Mutating a minibinder against a DinB-like protein

The starting design is a 69-residue helical minibinder that rests its first and third helices against a DinB-like domain-containing protein from Chloroflexota. Every structure and binding outcome here is computed, and nothing is measured.

Target sequence: MNEFKTAIRSAIDEYYSDLKKAISELKPYELKWQPSLESNSISWLLWHMARVEDSWVNRTIKNGQQLWISEKWHEKFNMQPEGSGYGQNPEEIQSFPDLPIQVLIDYYDQVHDSVIECLENSTPEDLNKDFSTGNYGPRKVSWIWGHIIVEESQHLGQIAYIRGLIRGINH

Starting binder: SAEREARISRALARGLDLYRDVRENPGDEEKFAKIMRQLEKIRKEFPDDDDAQYFVRRFTRLARAVQAQ

In silico complex, binder last:
Amino acid sequence: MNEFKTAIRSAIDEYYSDLKKAISELKPYELKWQPSLESNSISWLLWHMARVEDSWVNRTIKNGQQLWISEKWHEKFNMQPEGSGYGQNPEEIQSFPDLPIQVLIDYYDQVHDSVIECLENSTPEDLNKDFSTGNYGPRKVSWIWGHIIVEESQHLGQIAYIRGLIRGINH
Amino acid sequence: SAEREARISRALARGLDLYRDVRENPGDEEKFAKIMRQLEKIRKEFPDDDDAQYFVRRFTRLARAVQAQ
């Protein structure tokens, strides 16, 4: 594994581990609680983290179908196949379904496994491919991997903060 | 029992929602009174549930801190 893959894999392993700690033993009412009526819940953030990785890796990098669609996760969530939560208004956030945490974890873990597989199979040529990323303009696949780490770490931080608001630090 | 756990969960969930109201409306005496009544209800109804009693102690302190600012 080259230095790039080692650094990216190490970062992904770290936020994955920290995420499992941050959601550990959460009750259903803790998962859906919003710190303010215009803020995200832990359940929404966990879903969004999975959708971000599914979209970047399975749709963009691999040029395939997101697991959200191909594995019919949108049906298990009772949600539409479209949208990853980006740009949602407060009403859309509040309408997020009340799901058992295990449904959220199972989707996230399936996406996570596909993300690790994709990284491990990446070649230097794959990493140097260009994509139009919409809001970010043209970017290489190597940038996408770094961006995933930044975004997932930000959302992980938000989850941990909400847990701390509910339970207190170190609970 | 499952029914008792559900009662505790609903009471704590209401407490969290009332705490959000206090945080979003600092100085609102009505919202402060609402959460203090709910916390007292939890304290009295679930005296032997350690998590519920911890919740009561923690949110009493936090709600008072918001009110005192």
């Amino acid at each position: 594994m080259n230095e790039f893959k080692t650094a990216i894999r190490s970062a992904i392993d770290e936020y994955y581990s920290d995420l499992k700690k941050a959601i550990s033993e959460l009750k259903p009412y803790e998962l859906k609680w919003q710190p303010s009526l215009e803020s995200n819940s832990i359940s929404w953030l966990l879903w969004h983290m999975a959708r971000v990785e599914d979209s970047w890796v399975n749709r963009t990098i691999k040029n395939g179908q997101q697991l959200w669609i191909s594995e019919k996760w949108h049906e298990k969530f009772n949600m539409q196949p479209e949208g990853s939560g980006y740009g949602q208004n407060p009403e859309e956030i509040q309408s997020f379904p009340d799901l058992p945490i295990q449904v959220l974890i199972d989707y996230y873990d399936q996406v996570h496994d596909s993300v690790i597989e994709c990284l491990e199979n990446s070649t230097p040529e794959d990493l140097n491919k260009d994509f139009s990323t919409g809001n970010y303009g043209p970017r290489k696949v190597s940038w996408i991997w770094g961006h995933i780490i930044v975004e997932e770490s930000q959302h992980l931080g938000q989850i941990a903060y909400i847990r701390g608001l509910i339970r207190g630090i170190n609970h | 029992s499952a029914e008792r756990e559900a009662r505790i969960s609903r009471a704590l969930a209401r407490g969290l929602d009332l705490y959000r109201d206090v945080r979003e409306n600092p100085g609102d005496e009505e919202k402060f009174a609402k959460i203090m009544r709910q916390l007292e209800k939890i304290r009295k109804e679930f005296p032997d549930d350690d998590d519920a009693q911890y919740f009561v102690r923690r949110f009493t302190r936090l709600a008072r801190a918001v009110q005192a600012q």

On the binder's helix 1, S9, L12, A13 and L16 gather around target Y29, while R20 and E24 meet the target loop from Q34 to L37. On helix 3, Y54, R58 and F59 face the target stretch from G164 to H171, where a helix ends. Each step mutates the running best, initially this design.

Step 1 changes S to I at position 9 and R to Y at position 23, both on helix 1. S9 rests against target Y29, and R23 grazes target P35 and L165. With this pair on the binder, predicted binding is far down versus the running best. The variant cannot be placed reliably on the target, so there are no new contacts to show which mutation is responsible.

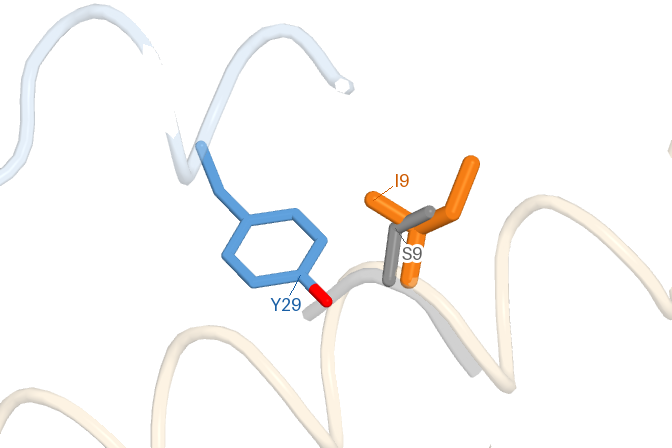
S to I at position 9 beside target Y29, with the old side chain in gray, the new one in orange and the target in blue. These views use one predicted model apiece and draw its polar contacts as dashes; the description keeps to bonds found in a majority of the models.

Step 2 changes R to F at position 20, where arginine hydrogen-bonds to the backbone of target Q34 and lies along P35, S36 and L37. If this mutation were made, binding would probably be severely compromised. No dependable binding arrangement emerges. A phenyl ring cannot donate that hydrogen bond, which may be what this loop requires.

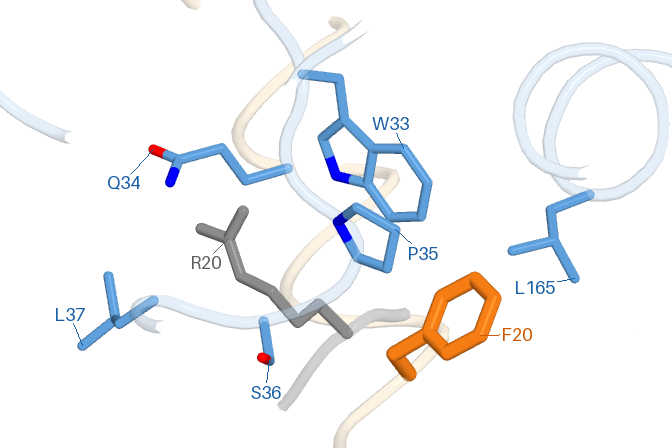
R to F at position 20, with target W33 through L37 and L165.

Step 3 changes R to M at position 20 and R to N at position 58. R20 holds the target loop at Q34, while R58 hydrogen-bonds to the backbone of target G164, L165 and I166 and leans on R167. For this variant, predicted affinity declines steeply. Its placement becomes uncertain, plausibly because two polar anchors go at once, though their shares cannot be separated.

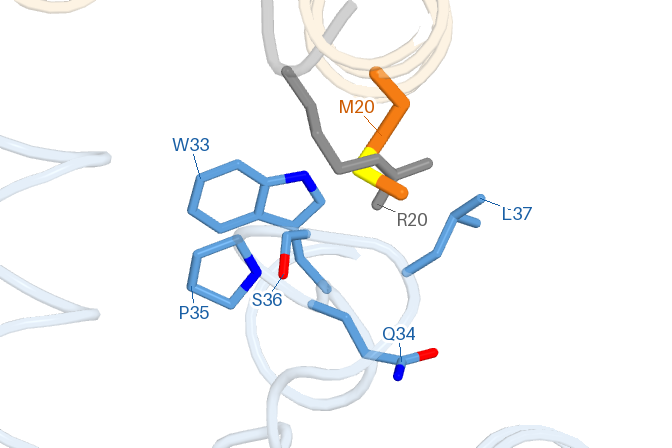
R to M at position 20, with target W33 through L37.

Step 4 changes R to S at position 58, replacing the arginine that meets target G164 through R167. Predicted binding, given this mutation, drops sharply, and the complex has no well-defined arrangement. The end of a helix exposes backbone carbonyls that suit a long, positive hydrogen-bond donor, and serine is probably too short to reach them.

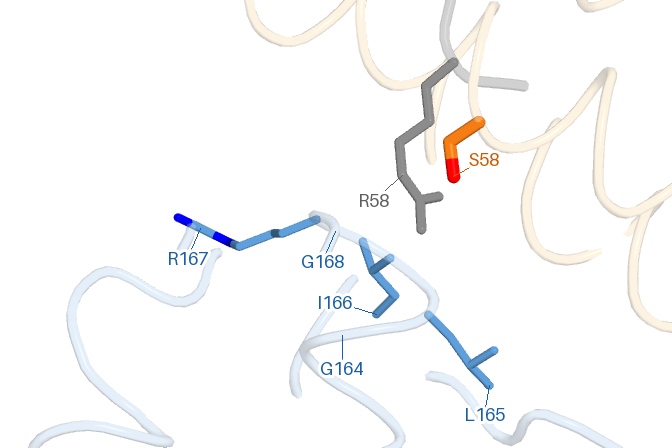
R to S at position 58, with target G164 through G168.

Step 5 changes Y to Q at position 54 on helix 3. The tyrosine hydrogen-bonds to the backbone of target R167 and sits against H171. The variant's engagement with the target likely fades. Glutamine only brushes H171, and binder S9 also loses its contact with target Y29. The ring seems to supply reach and surface that glutamine lacks.

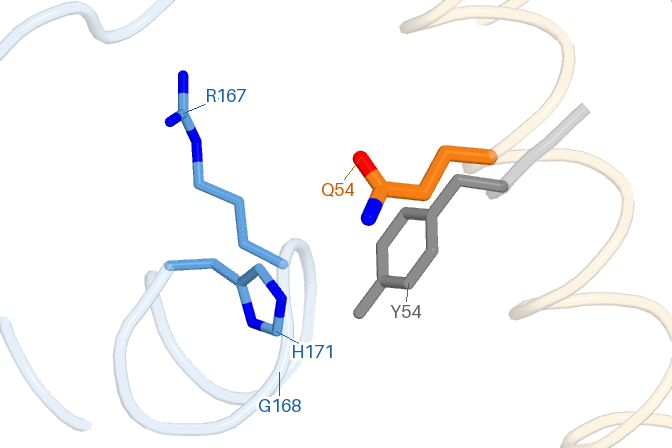
Y to Q at position 54, with target R167, G168 and H171.

Step 6 changes L to F at position 16 and E to R at position 24. L16 nestles among target Y29, W33 and I166, with a backbone hydrogen bond to W33, while E24 touches target S36 and bonds to the L37 backbone. Together these mutations are predicted to weaken binding greatly. No trustworthy complex results. Crowding by the larger ring is possible, but neither mutation is isolated.

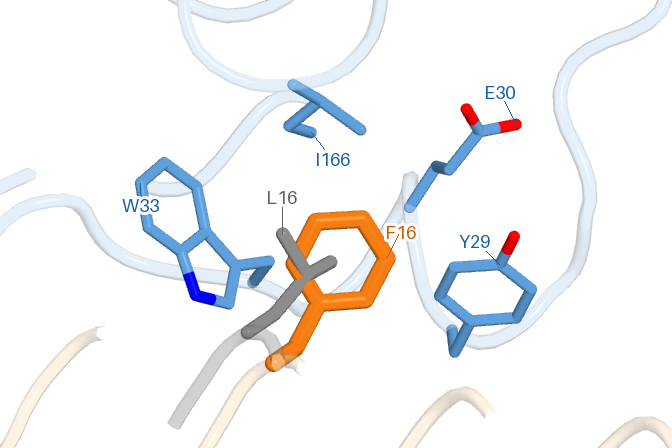
L to F at position 16, with target Y29, E30, W33 and I166.

Step 7 changes R to E at position 58, where arginine bonds to the backbone of target G164 through I166. With glutamate on the binder, modelled binding is far down versus the running best, which is still the starting design. The binder finds no clear seat, likely because a carboxylate cannot donate hydrogen bonds and is repelled by the partly negative helix end.

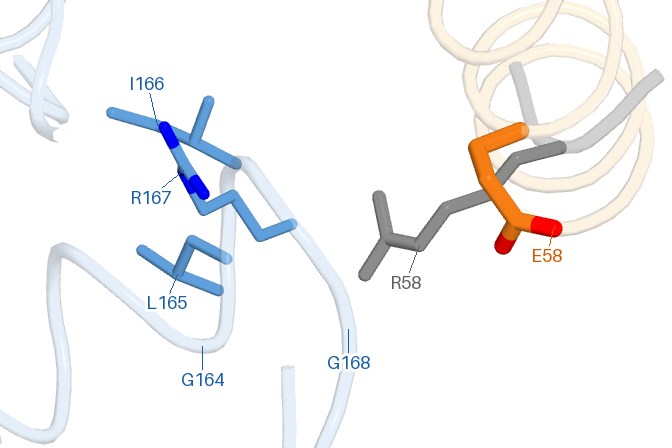
R to E at position 58, with target G164 through G168.

Step 8 changes A to G at position 13 and R to K at position 23. A13 touches target Y29, and R23 skims target P35 and L165. If both mutations were made, binding would probably be improved, and both are carried forward. K23 hydrogen-bonds to the P35 backbone, while G13 hardly reaches target Y29 and binder S9 loosens from it. The new bond may outweigh the lost packing, but neither mutation can take the credit alone.

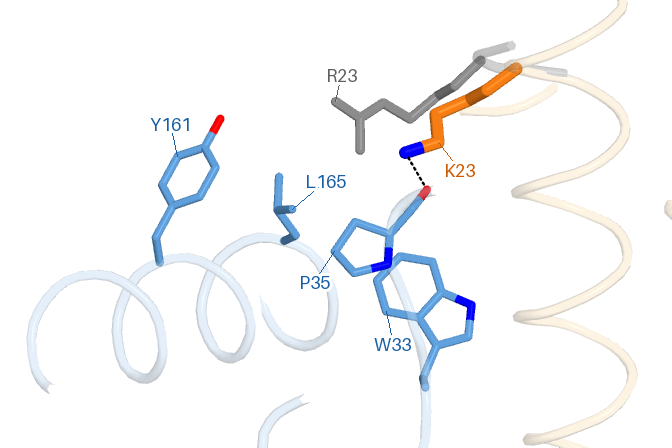
R to K at position 23, with target W33, P35, Y161 and L165.

Step 9 changes R to K at position 20 and K to R at position 23. R20 bonds to the target Q34 backbone and covers P35 through L37, and K23 bonds to the P35 backbone. For the swapped variant, computed affinity declines heavily. Both hydrogen bonds survive, but K20 no longer contacts target L37. Arginine's broad, flat tip may matter at position 20, although this small contact change hardly explains so large a loss, and position 23 may contribute.

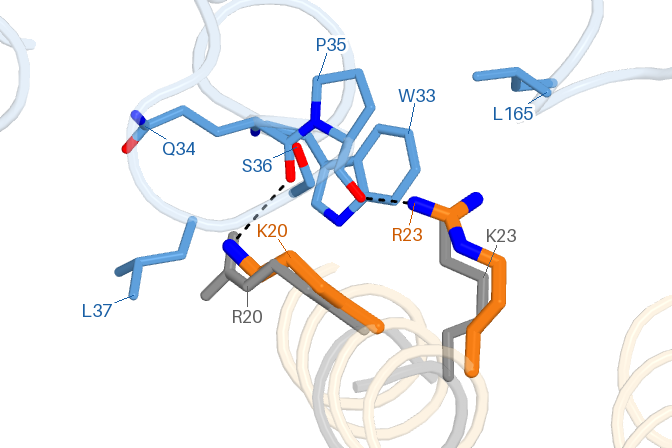
R to K at position 20 and K to R at position 23, with target W33 through L37 and L165.

Step 10 changes S to D at position 9, where serine now only grazes target P28 and Y29. Predicted binding, given this mutation, rises, and D9 joins the running best. The aspartate settles against Y29. Target P28 and Y29 begin a helix, and a short acidic side chain plausibly suits the free backbone NH groups and partial positive charge there.

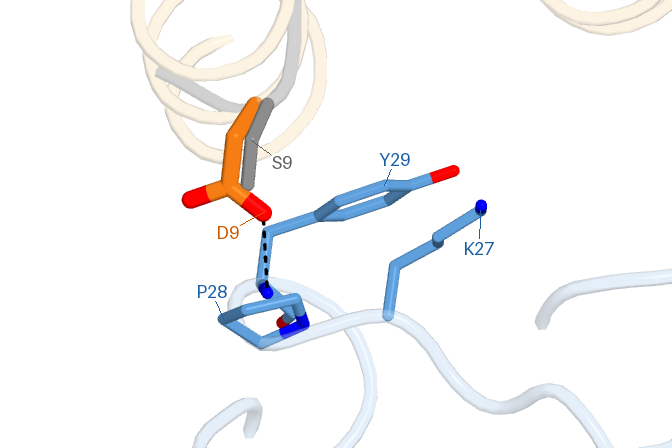
S to D at position 9, with target K27, P28 and Y29.

Step 11 changes K to R at position 31 on helix 2, where lysine has no lasting contact with the target. The variant's engagement with the target likely intensifies, so R31 is kept. The arginine makes no consistent contact either, and binder E24 loses its hydrogen bond to target L37. The contacts at position 31 do not explain this gain.

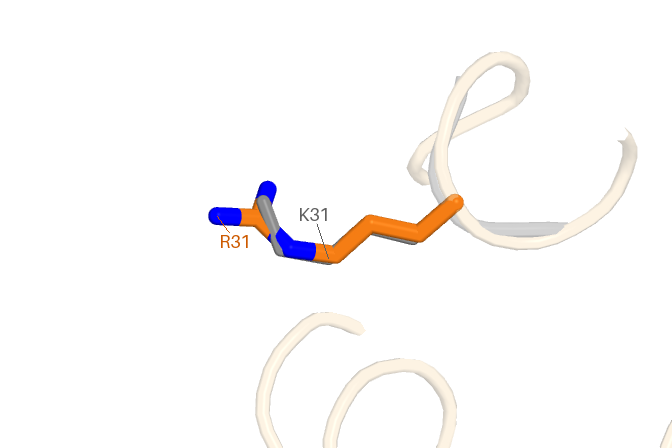
K to R at position 31, with no target residue near enough to draw.

Step 12 changes D to K at position 9 and L to M at position 12. In the running best, D9 touches target P28 and Y29 and hydrogen-bonds to the Y29 backbone, and L12 also lies against Y29. These mutations are expected to weaken binding greatly. M12 keeps its contact, but K9 loses the bond and only skims both target residues, while binder E24 regains its bond to target L37. A positive charge probably suits this helix start poorly, though methionine may share the blame.

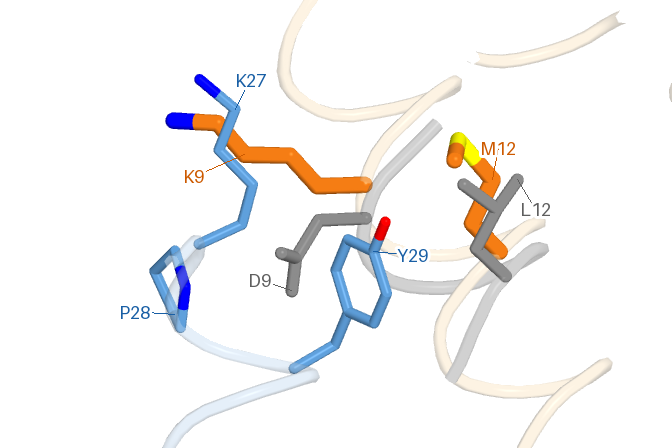
D to K at position 9 and L to M at position 12, with target K27, P28 and Y29.

Step 13 changes K to L at position 23 and R to Q at position 58. K23 now just brushes target W33 and P35, while R58 bonds to the target backbone from G164 to I166 and rests on I166 and R167. With this pair on the binder, predicted binding is far down versus the running best. The binder shifts, with L23 against target S36 and L37 and Q58 bonding only to L165. Binder D9 trades its P28 contact and Y29 bond for a salt bridge with target K27, and binder Y19 meets target W33 as L16 loses its bond there. The new contacts apparently cannot make up for those lost.

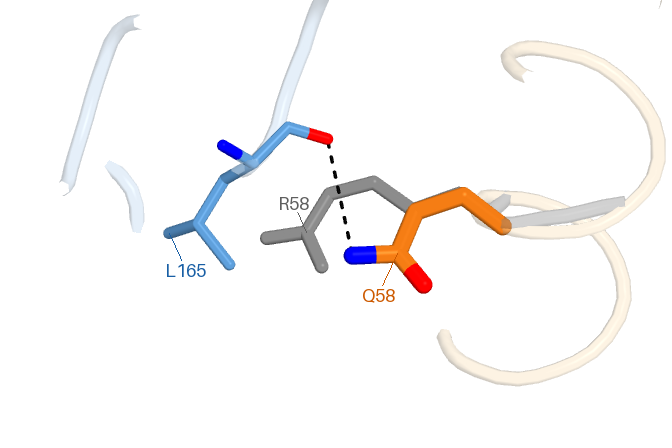
R to Q at position 58 near target L165, with the old binder overlaid on the new pose.

Step 14 changes D to E at position 9 and E to P at position 24. D9 contacts target P28 and bonds to the Y29 backbone, and E24 touches target S36. Modelled binding, given these mutations, drops steeply. E9 lies against target K27 and Y29 without the backbone bond, and P24 makes no stable contact. Glutamate may be too long for that bond, and proline may distort helix 1, so either could be responsible.

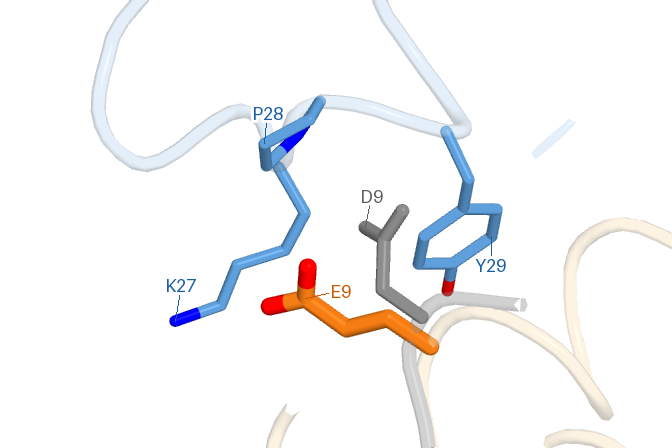
D to E at position 9, with target K27, P28 and Y29.

Step 15 changes K to L at position 23 alone, where lysine lightly touches target W33 and P35. The variant's engagement with the target likely fades. L23 only grazes P35, and although binder E24 recovers its bond to target L37, binder D9 loses its P28 contact and Y29 bond. The cost may come from a subtle reseating of helix 1.

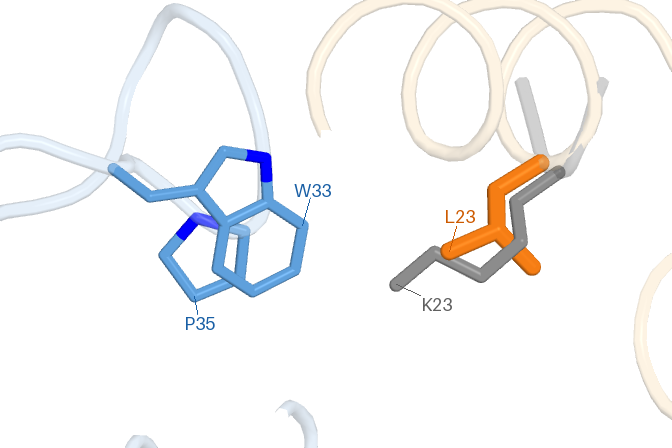
K to L at position 23, with target W33 and P35.

Step 16 changes R to N at position 58 alone, replacing the arginine that spans target G164 through R167. For this variant, predicted affinity declines sharply. Asparagine scarcely reaches I166 and makes none of the backbone bonds. Polarity alone seems insufficient without arginine's length and multiple donors, which also fits the serine, glutamate and glutamine variants.

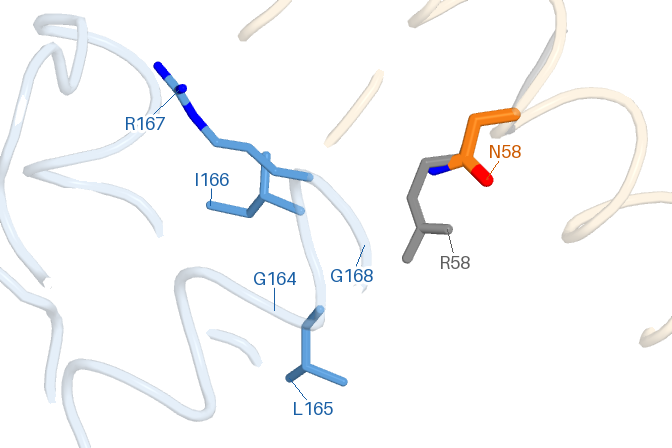
R to N at position 58, with target G164 through G168.

Step 17 changes L to G at position 16, where leucine sits among target Y29, W33 and I166. Computed binding, given this mutation, drops a long way. The backbone hydrogen bond to W33 remains, but the side-chain contacts vanish, suggesting that nonpolar packing is this position's main contribution. Glycine may also loosen the helix.

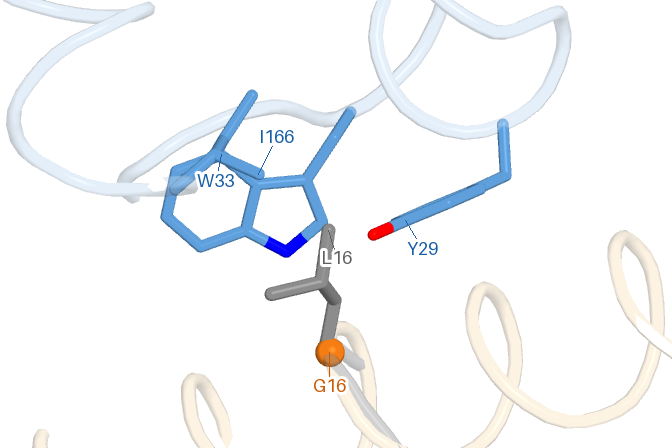
L to G at position 16, with target Y29, W33 and I166.

Step 18 changes L to R at position 16, replacing the same leucine between target Y29, W33 and I166. This mutation is predicted to weaken binding severely. The binder can no longer be positioned with any certainty, probably because a long, charged side chain fits badly into this largely nonpolar patch.

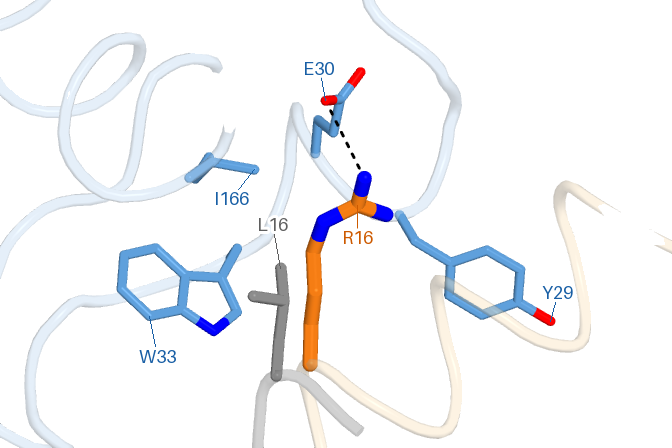
L to R at position 16, with target Y29, E30, W33 and I166.

The best design overall is the one from step 11, with predicted binding far better than at the start and a confidently modelled interface. It carries S to D at position 9, A to G at position 13, R to K at position 23 and K to R at position 31.

Final binder: SAEREARIDRALGRGLDLYRDVKENPGDEERFAKIMRQLEKIRKEFPDDDDAQYFVRRFTRLARAVQAQ

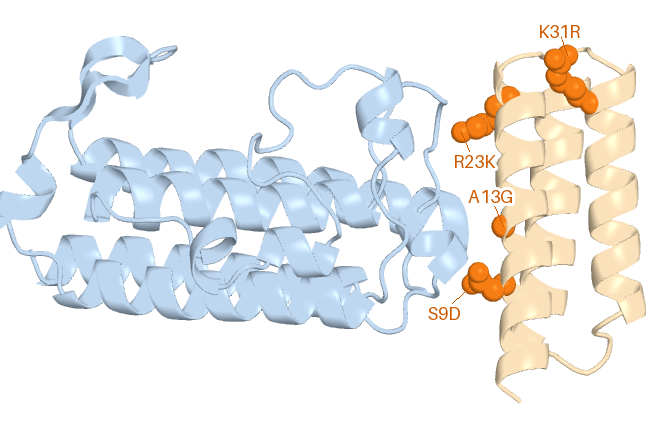
The whole final complex, with the target in pale blue, the binder in pale orange and the side chains that differ from the start as orange spheres.

Against this target, the predictions favor a binder built on R58 to bond with the helix end at target G164 through I166, R20 to lie along the target loop from Q34 to L37, and L16 to fill the space between target Y29, W33 and I166. They also favor tyrosine at position 54, reaching target R167 and H171, and a short acidic aspartate at position 9, beside the helix start at target P28 and Y29. Binder L12 and F55 add nonpolar contact with target Y29, as F59 does with target I166, though none is tested alone. G13 and K23 are favored as a pair, lysine is preferred to leucine at position 23, and R31 helps for no evident reason.

The predictions argue against shorter or acidic residues at position 58, phenylalanine at 20, glutamine at 54, and glycine or arginine at 16. Lysine or methionine at 20, phenylalanine at 16, isoleucine, lysine or glutamate at 9, and proline at 24 also look risky, although each appears only alongside another mutation.